# A nanobody against a bacterial hexapeptide repeat protein

Our target is a bacterial protein, or possibly one domain of it, described as a hexapeptide repeat of succinyl-transferase. The site we are looking at is a set of strands and their neighbouring loops.

Here is the target: MFHEAEPGCHKADHGIKYKVSHTGRNIHIGKNVFINSGCSFQDQGGIYIGDNTLIGHRVVLATLDHDLNPYDRHLLCAPIHIGNRVWIGAGAIITRGVTIGDGAVIAAGAVVTKDVEENTIVGGVPAKFIKKIENVEPIEKK

And here is our starting nanobody: DVQLQASGGGSVQAGGSLRLSCVASQNIVDKYTMGWYRQVPGSQRERVALIYKDYISYAGSVEGRFTISRDNAKNSIYLQMNNLKPEDSAVYYCRATGDLEYWGQGTQVTVSS

Predicted starting complex, target first:
């Protein structure tokens, strides 16, 4: 059994304020994670959030979409993996199967359709590389 | 049906190394979220390492000491554990998630001071 976040938890002192659009059983949150209010997590494909990650208001994590053939439209499902020490700006949308490397920053309002490398900033619609974050150092104490 | 077989546990002194292996019965390690979890009696299982496509994630407590890897030809994942500490003592489980969730049998790791 893995630790799962409670659906609909709105305790400000814990910083977890999100709405689950499914059962919530496939949301896997690491330690010391802050999720602000109004988020929508579609967890059928699996949502994984690493340690010390910050998620802003009204972030959408969508693990489902459909095949592009209009005569087919069959459901496609793949996980979203968000790494450790990631900062996701308010209003960002992360799509099916995207991985976000440790230390990355997703600018507010970005629509992320491709994997994001560690310690980079991406933004826009669709999100594109902005810059590499330099001088990254671990916190000495636990 | 997917079966996962974990192995490689044992007893080791602090500072030592162990390598865990997990073999899947089907060709799924390059498609599913694969990972290692560990559990101390009386506690819930906790994430140690995950691998999905080229993405790899570690729990903060093992970052820099543990390395997850994958061998698609052998339908296997591995966990190389270096500089082991007594707090790493636990039963380690292999997990695969795709359409369903699958767990291997645990393998005990004991690190003595």
């Amino acid at each position: 059994m893995f630790h799962e976040a409670e659906p609909g938890c709105h305790k400000a002192d814990h910083g977890i304020k999100y709405k689950v659009s499914h059962t919530g059983r496939n949301i896997h949150i690491g330690k010391n994670v802050f999720i602000n209010s109004g988020c929508s997590f579609q967890d059928q494909g699996g949502i994984y959030i690493g340690d010390n990650t910050l998620i802003g208001h009204r972030v959408v994590l969508a693990t489902l979409d459909h095949d592009l053939n209009p005569y087919d439209r069959h459901l496609l499902c793949a996980p979203i993996h968000i790494g450790n020490r990631v900062w996701i700006g308010a209003g960002a949308i992360i799509t099916r199967g995207v991985t976000i490397g440790d230390g990355a920053v997703i600018a507010a309002g970005a629509v992320v359709t491709k994997d994001v490398e560690e310690n980079t900033i991406v933004g826009g619609v669709p999100a594109k590389f902005i810059k590499k974050i330099e001088n990254v150092e671990p916190i000495e104490k636990k | 049906d997917v079966q996962l077989q974990a192995s490689g546990g044992g007893s080791v002194q602090a500072g030592g190394s162990l390598r865990l292996s997990c073999v899947a019965s089907q060709n799924i390690v390059d498609k599913y979220t694969m990972g290692w979890y560990r559990q101390v009696p009386g506690s819930q299982r906790e994430r140690v390492a995950l691998i999905y496509k080229d993405y790899i994630s570690y729990a903060g407590s093992v970052e820099g000491r543990f390395t997850i890897s994958r061998d698609n030809a052998k339908n296997s994942i591995y966990l190389q554990m270096n500089n082991l500490k007594p707090e790493d003592s636990a039963v380690y489980y292999c997990r695969a998630t795709g359409d369903l969730e699958y767990w291997g049998q645990g393998t005990q790791v004991t690190v003595s001071s």

Numbering runs sequentially along each chain, without an antibody scheme. Every structure and binding outcome you will meet is computed rather than measured.

At the start, the nanobody's T33, L50, Y52 and Y55 cover a patch formed by target Y48, P79, H81, G83 and T99. Framework residues E46, R47 and E63 form salt bridges with target K31, D51 and R85, respectively. Each variant is built from the best design so far, and its replacements stay only if it improves on that design.

## Y52T

We begin in CDR2, where the Y52T variant will presumably bind far more weakly than the start. Y52 lies against target P79, H81 and T99, and threonine is probably too short to span them. The variant cannot be placed reliably, so its contacts are unknown.

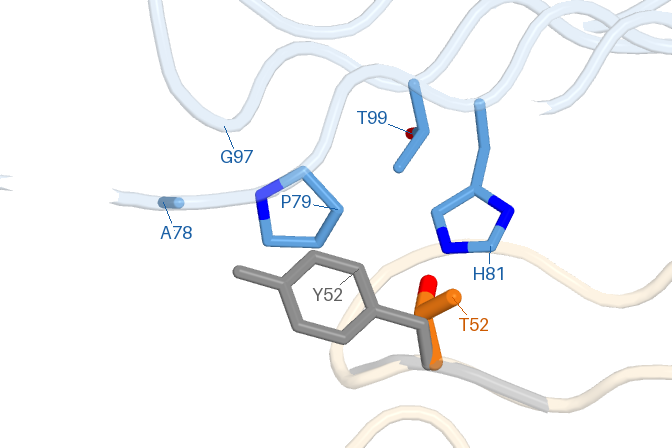
Y52T laid onto the earlier pose, with the old side chain gray, the new one orange, and target residues including P79, H81 and T99 blue. In every panel, a dashed line is a polar contact in that particular model; the text goes by what most predictions agree on, which may be fewer bonds.

## A59K

When A59K, also in CDR2, is modeled, the complex is greatly destabilized. Alanine just brushes target D51. You might expect lysine to pair with that acid, but no dependable pose emerges, perhaps because a long side chain lacks room.

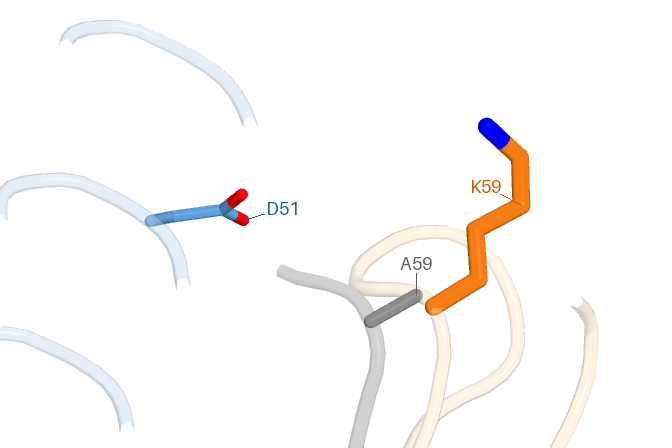
A59K beside target D51.

## R95S

In predicted binding, R95S in CDR3 is an improvement over the start. Arginine rests on target F2 and hydrogen-bonds to target Y48, whereas serine makes no lasting contact. The nanobody shifts, so shedding a bulky side chain may let it settle better. We carry S95 forward.

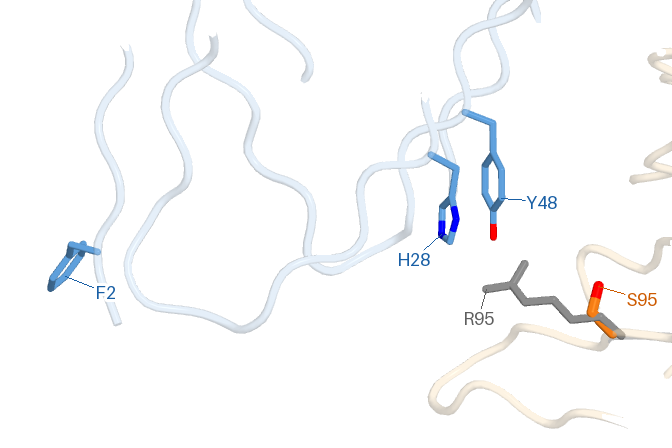
R95S with target F2, H28 and Y48.

## Y52D and Y55E

The variant with Y52D and Y55E in CDR2 is expected to bind far more weakly than the best design so far. Both tyrosines lean on target H81 and T99, and Y55 hydrogen-bonds to the backbone of target G83. With two acids, the pose is uncertain. Losing rings and burying charge could both hurt, and we cannot separate the two replacements.

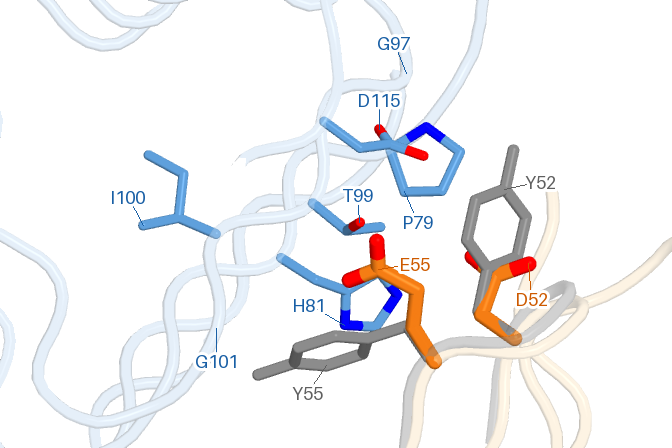
Y52D and Y55E laid onto the earlier pose, near target P79, H81 and T99.

## Y58S

Model Y58S in CDR2, and the complex is essentially unaffected. Either residue hydrogen-bonds to target N84 through its own backbone, which probably explains why the ring is dispensable. With no gain, Y58 stays.

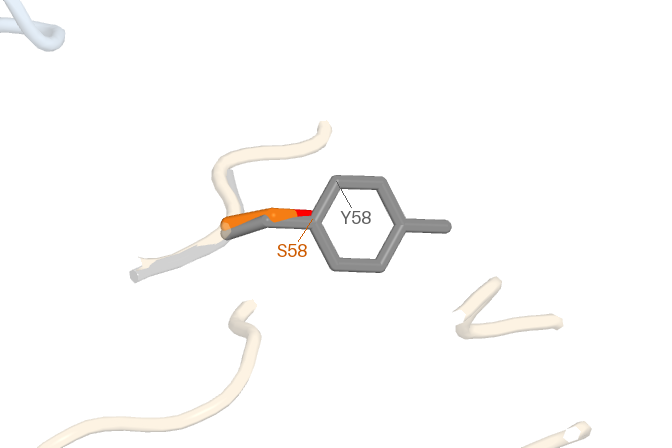
Y58S, with no target residue near enough to draw.

## E101R

For predicted binding, E101R in CDR3 is a step backward. Glutamate only grazes target H28, while arginine packs against it and adds a hydrogen bond. But the nanobody's K53 loses its hydrogen bond to the target G97 backbone and its salt bridge with target D115. Those losses may outweigh the local gain.

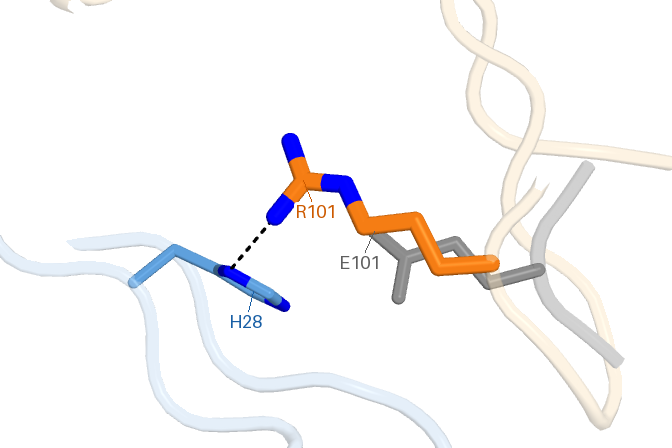
E101R beside target H28.

## D30S and D99Y

Combining D30S in CDR1 with D99Y in CDR3 will presumably weaken binding greatly. Neither aspartate holds the target steadily, nor does the serine, and the tyrosine merely skims target Q44 and C77. The pose moves, however, and the nanobody's E46 and R47 lose their links to target K31, D51 and N84. That is a plausible cost, though we cannot assign it to either replacement.

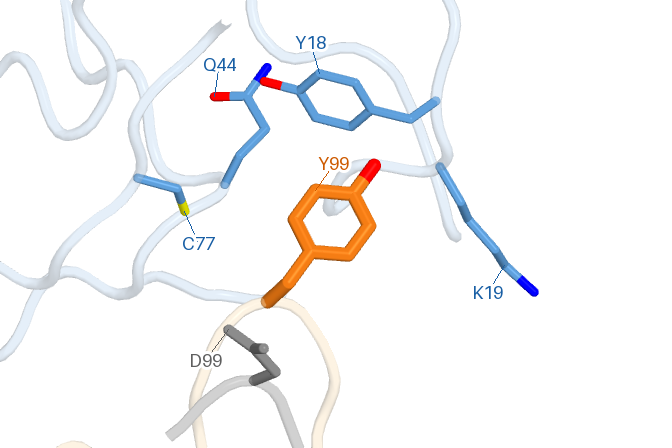
D99Y with target Y18, K19, Q44 and C77.

## Y52H

When Y52H is modeled in CDR2, the complex is strongly destabilized. Histidine still meets target P79 and H81 but no longer reaches T99, and the salt bridge from nanobody K53 to target D115 disappears. A smaller, more polar ring apparently cannot stand in for tyrosine.

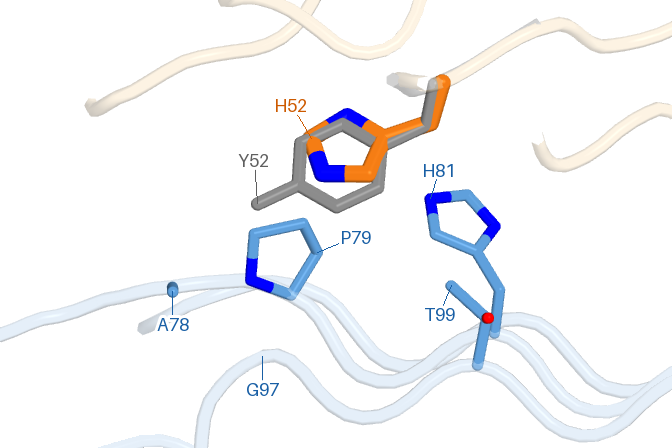
Y52H among target P79, H81 and T99.

## L50M

In computed binding, L50M in CDR2 is a loss against the best design so far. Leucine and methionine both sit against target Y48, so the contacts do not explain it. Possibly the branched, less flexible leucine fits that ring better.

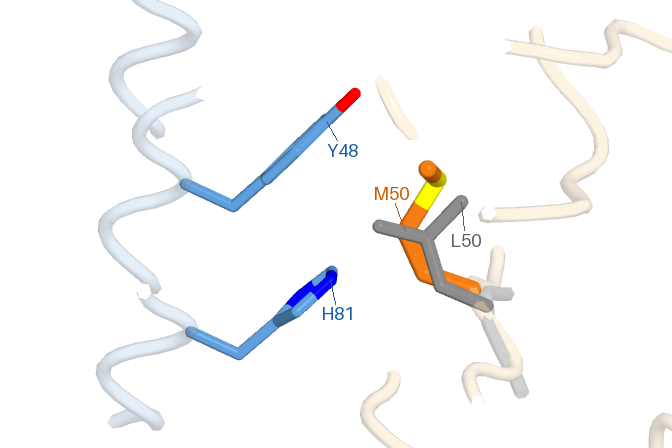
L50M with target Y48 and H81.

## S95R and L100Y

The CDR3 variant with S95R and L100Y is predicted to bind far more weakly. Neither old residue has a stable target contact. Now arginine regains its hydrogen bond to target Y48, and tyrosine lies against target H10, so added contacts are no guarantee. Our earlier result at position 95 makes arginine a suspect, but this pair does not isolate it.

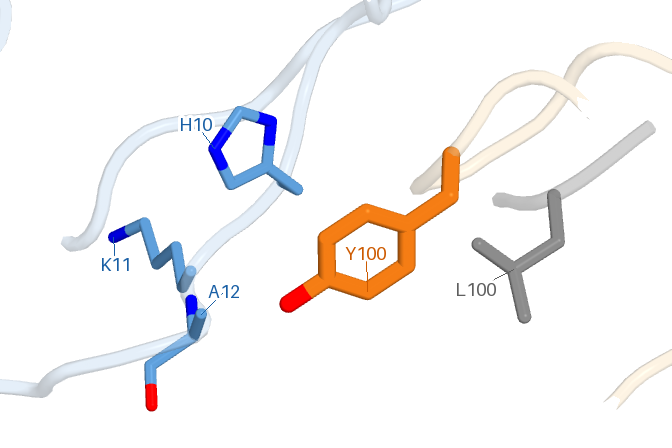
L100Y near target H10, K11 and A12.

## T97N

With T97N modeled in CDR3, the complex is stabilized. Threonine hardly reaches target N26 and Y48, while asparagine hydrogen-bonds to both. Its amide extends farther and can both donate and accept, which seems to suit these polar partners. We keep N97 alongside S95.

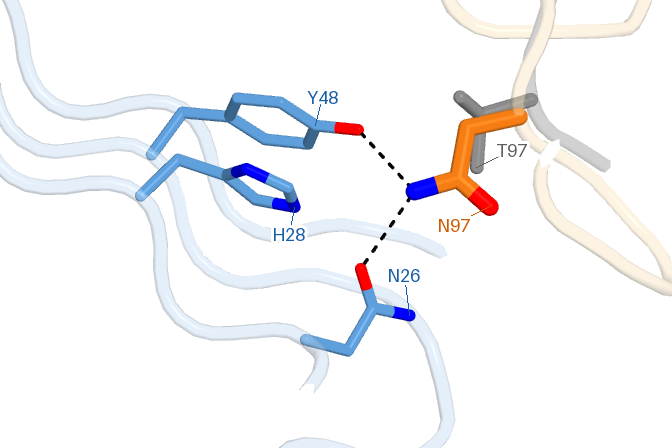
T97N with target N26, H28 and Y48.

## A59K with S95 and N97 in place

On this background, A59K in CDR2 is a large step backward in predicted binding. Where alanine lightly touches target D51, lysine brings its positive charge near target K31. The nanobody's R47 gains a hydrogen bond to the target I49 backbone but loses target D51 and N84, and nanobody G60 loses its backbone bond to D51. Repulsion and crowding probably disrupt this polar network.

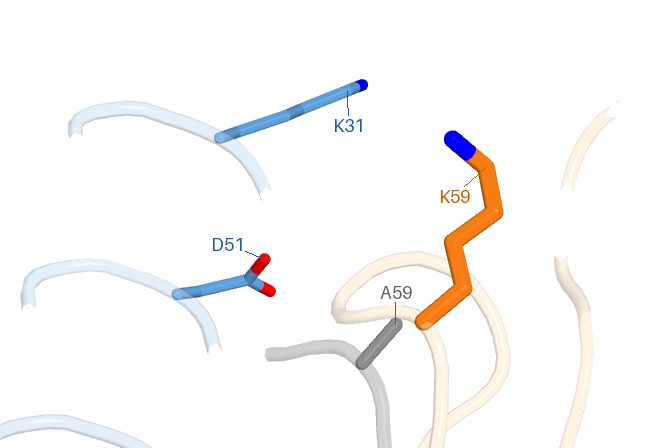
A59K with target K31 and D51.

## Y55V

The Y55V variant, in CDR2, will presumably bind much more weakly than the best design so far. Valine keeps the contact with target T99 but gives up target H81 and the hydrogen bond to the G83 backbone. The position appears to need tyrosine's reach, and perhaps its hydroxyl.

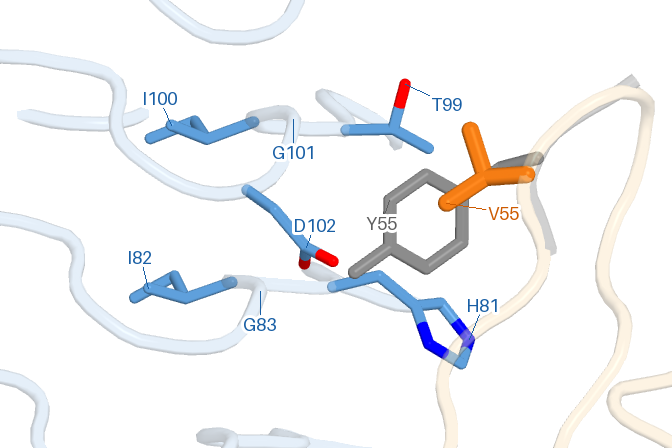
Y55V near target H81, G83 and T99.

## Y52W and Y55H

When Y52W and Y55H are modeled together in CDR2, the complex is severely destabilized. The tyrosines cover target P79, H81 and T99, while the new rings yield no trustworthy placement. Aromatic character alone seems insufficient, although either replacement could be responsible.

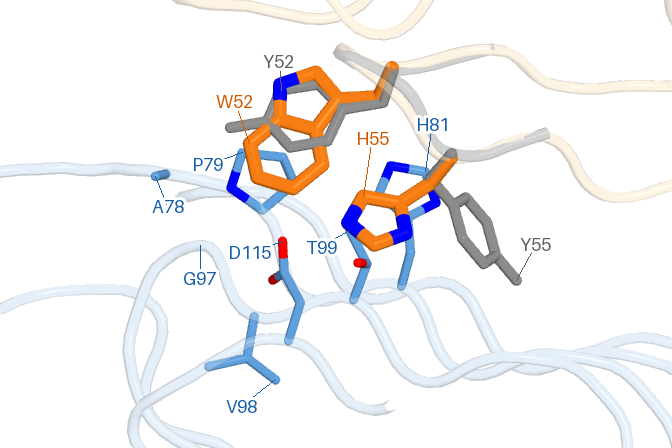
Y52W and Y55H laid onto the earlier pose, near target P79, H81 and T99.

## L50S

For predicted binding, L50S in CDR2 is a major setback. Leucine offers target Y48 a nonpolar surface that small, polar serine probably cannot supply. The variant's pose is too uncertain for us to read new contacts.

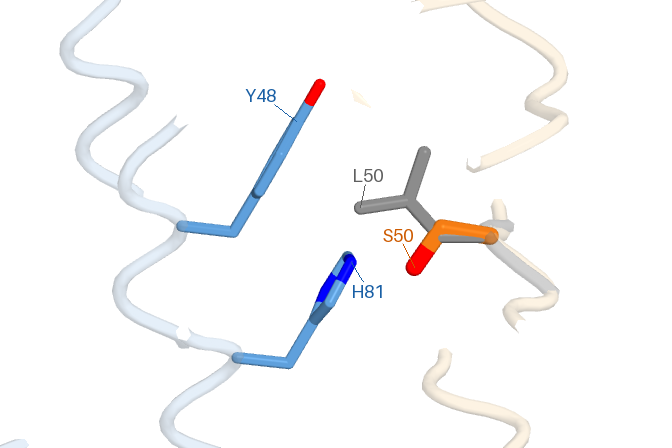
L50S laid onto the earlier pose, beside target Y48 and H81.

## V29S and L100Y

The variant with V29S in CDR1 and L100Y in CDR3 is expected to bind more strongly than the best design so far. Neither position holds the target steadily, before or after, but nanobody Y55 gains a hydrogen bond to the target I100 backbone. The effect may be indirect, through loop shape, and neither replacement can take the credit alone. We keep both.

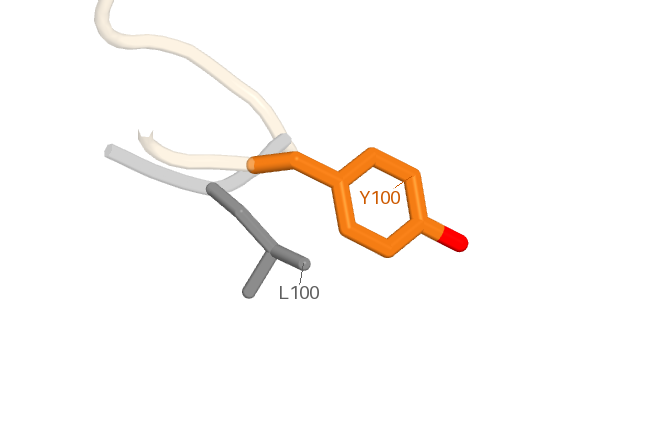
L100Y, with no target residue close enough to show.

## V29S, R95S, T97N and L100Y together

These four replacements give our best design overall, with a confidently modeled interface and far better predicted binding than the start.

Here is its sequence: DVQLQASGGGSVQAGGSLRLSCVASQNISDKYTMGWYRQVPGSQRERVALIYKDYISYAGSVEGRFTISRDNAKNSIYLQMNNLKPEDSAVYYCSANGDYEYWGQGTQVTVSS

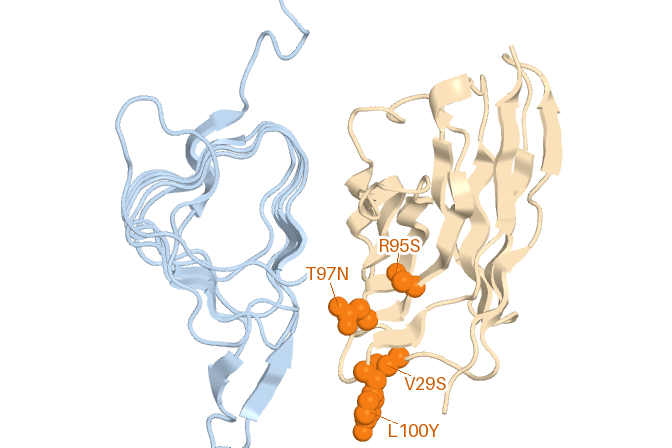
The whole final complex, with the target pale blue, the nanobody pale orange, and side chains that differ from the start as orange spheres.

So what does this target want from a binder? The predictions favor tyrosines at nanobody positions 52 and 55, covering target P79, H81 and T99, with Y55 also bonding to the target backbone. Around target Y48, they favor leucine at 50, a small serine at 95 over arginine, and asparagine at 97, which also reaches target N26.

The best model also keeps nanobody T33 against target Y48 and H81, and the charges of nanobody E46, R47 and E63 opposite target K31, D51 and R85, though no variant replaces those residues. Nanobody positions 58 and 60 bond through their backbones, and 58 tolerates serine.

The predictions argue against shrinking or swapping the two tyrosines, exchanging L50 for methionine or serine, and placing lysine at 59 or arginine at 101. And when a replacement adds a contact, check what the rest of the interface gives up for it.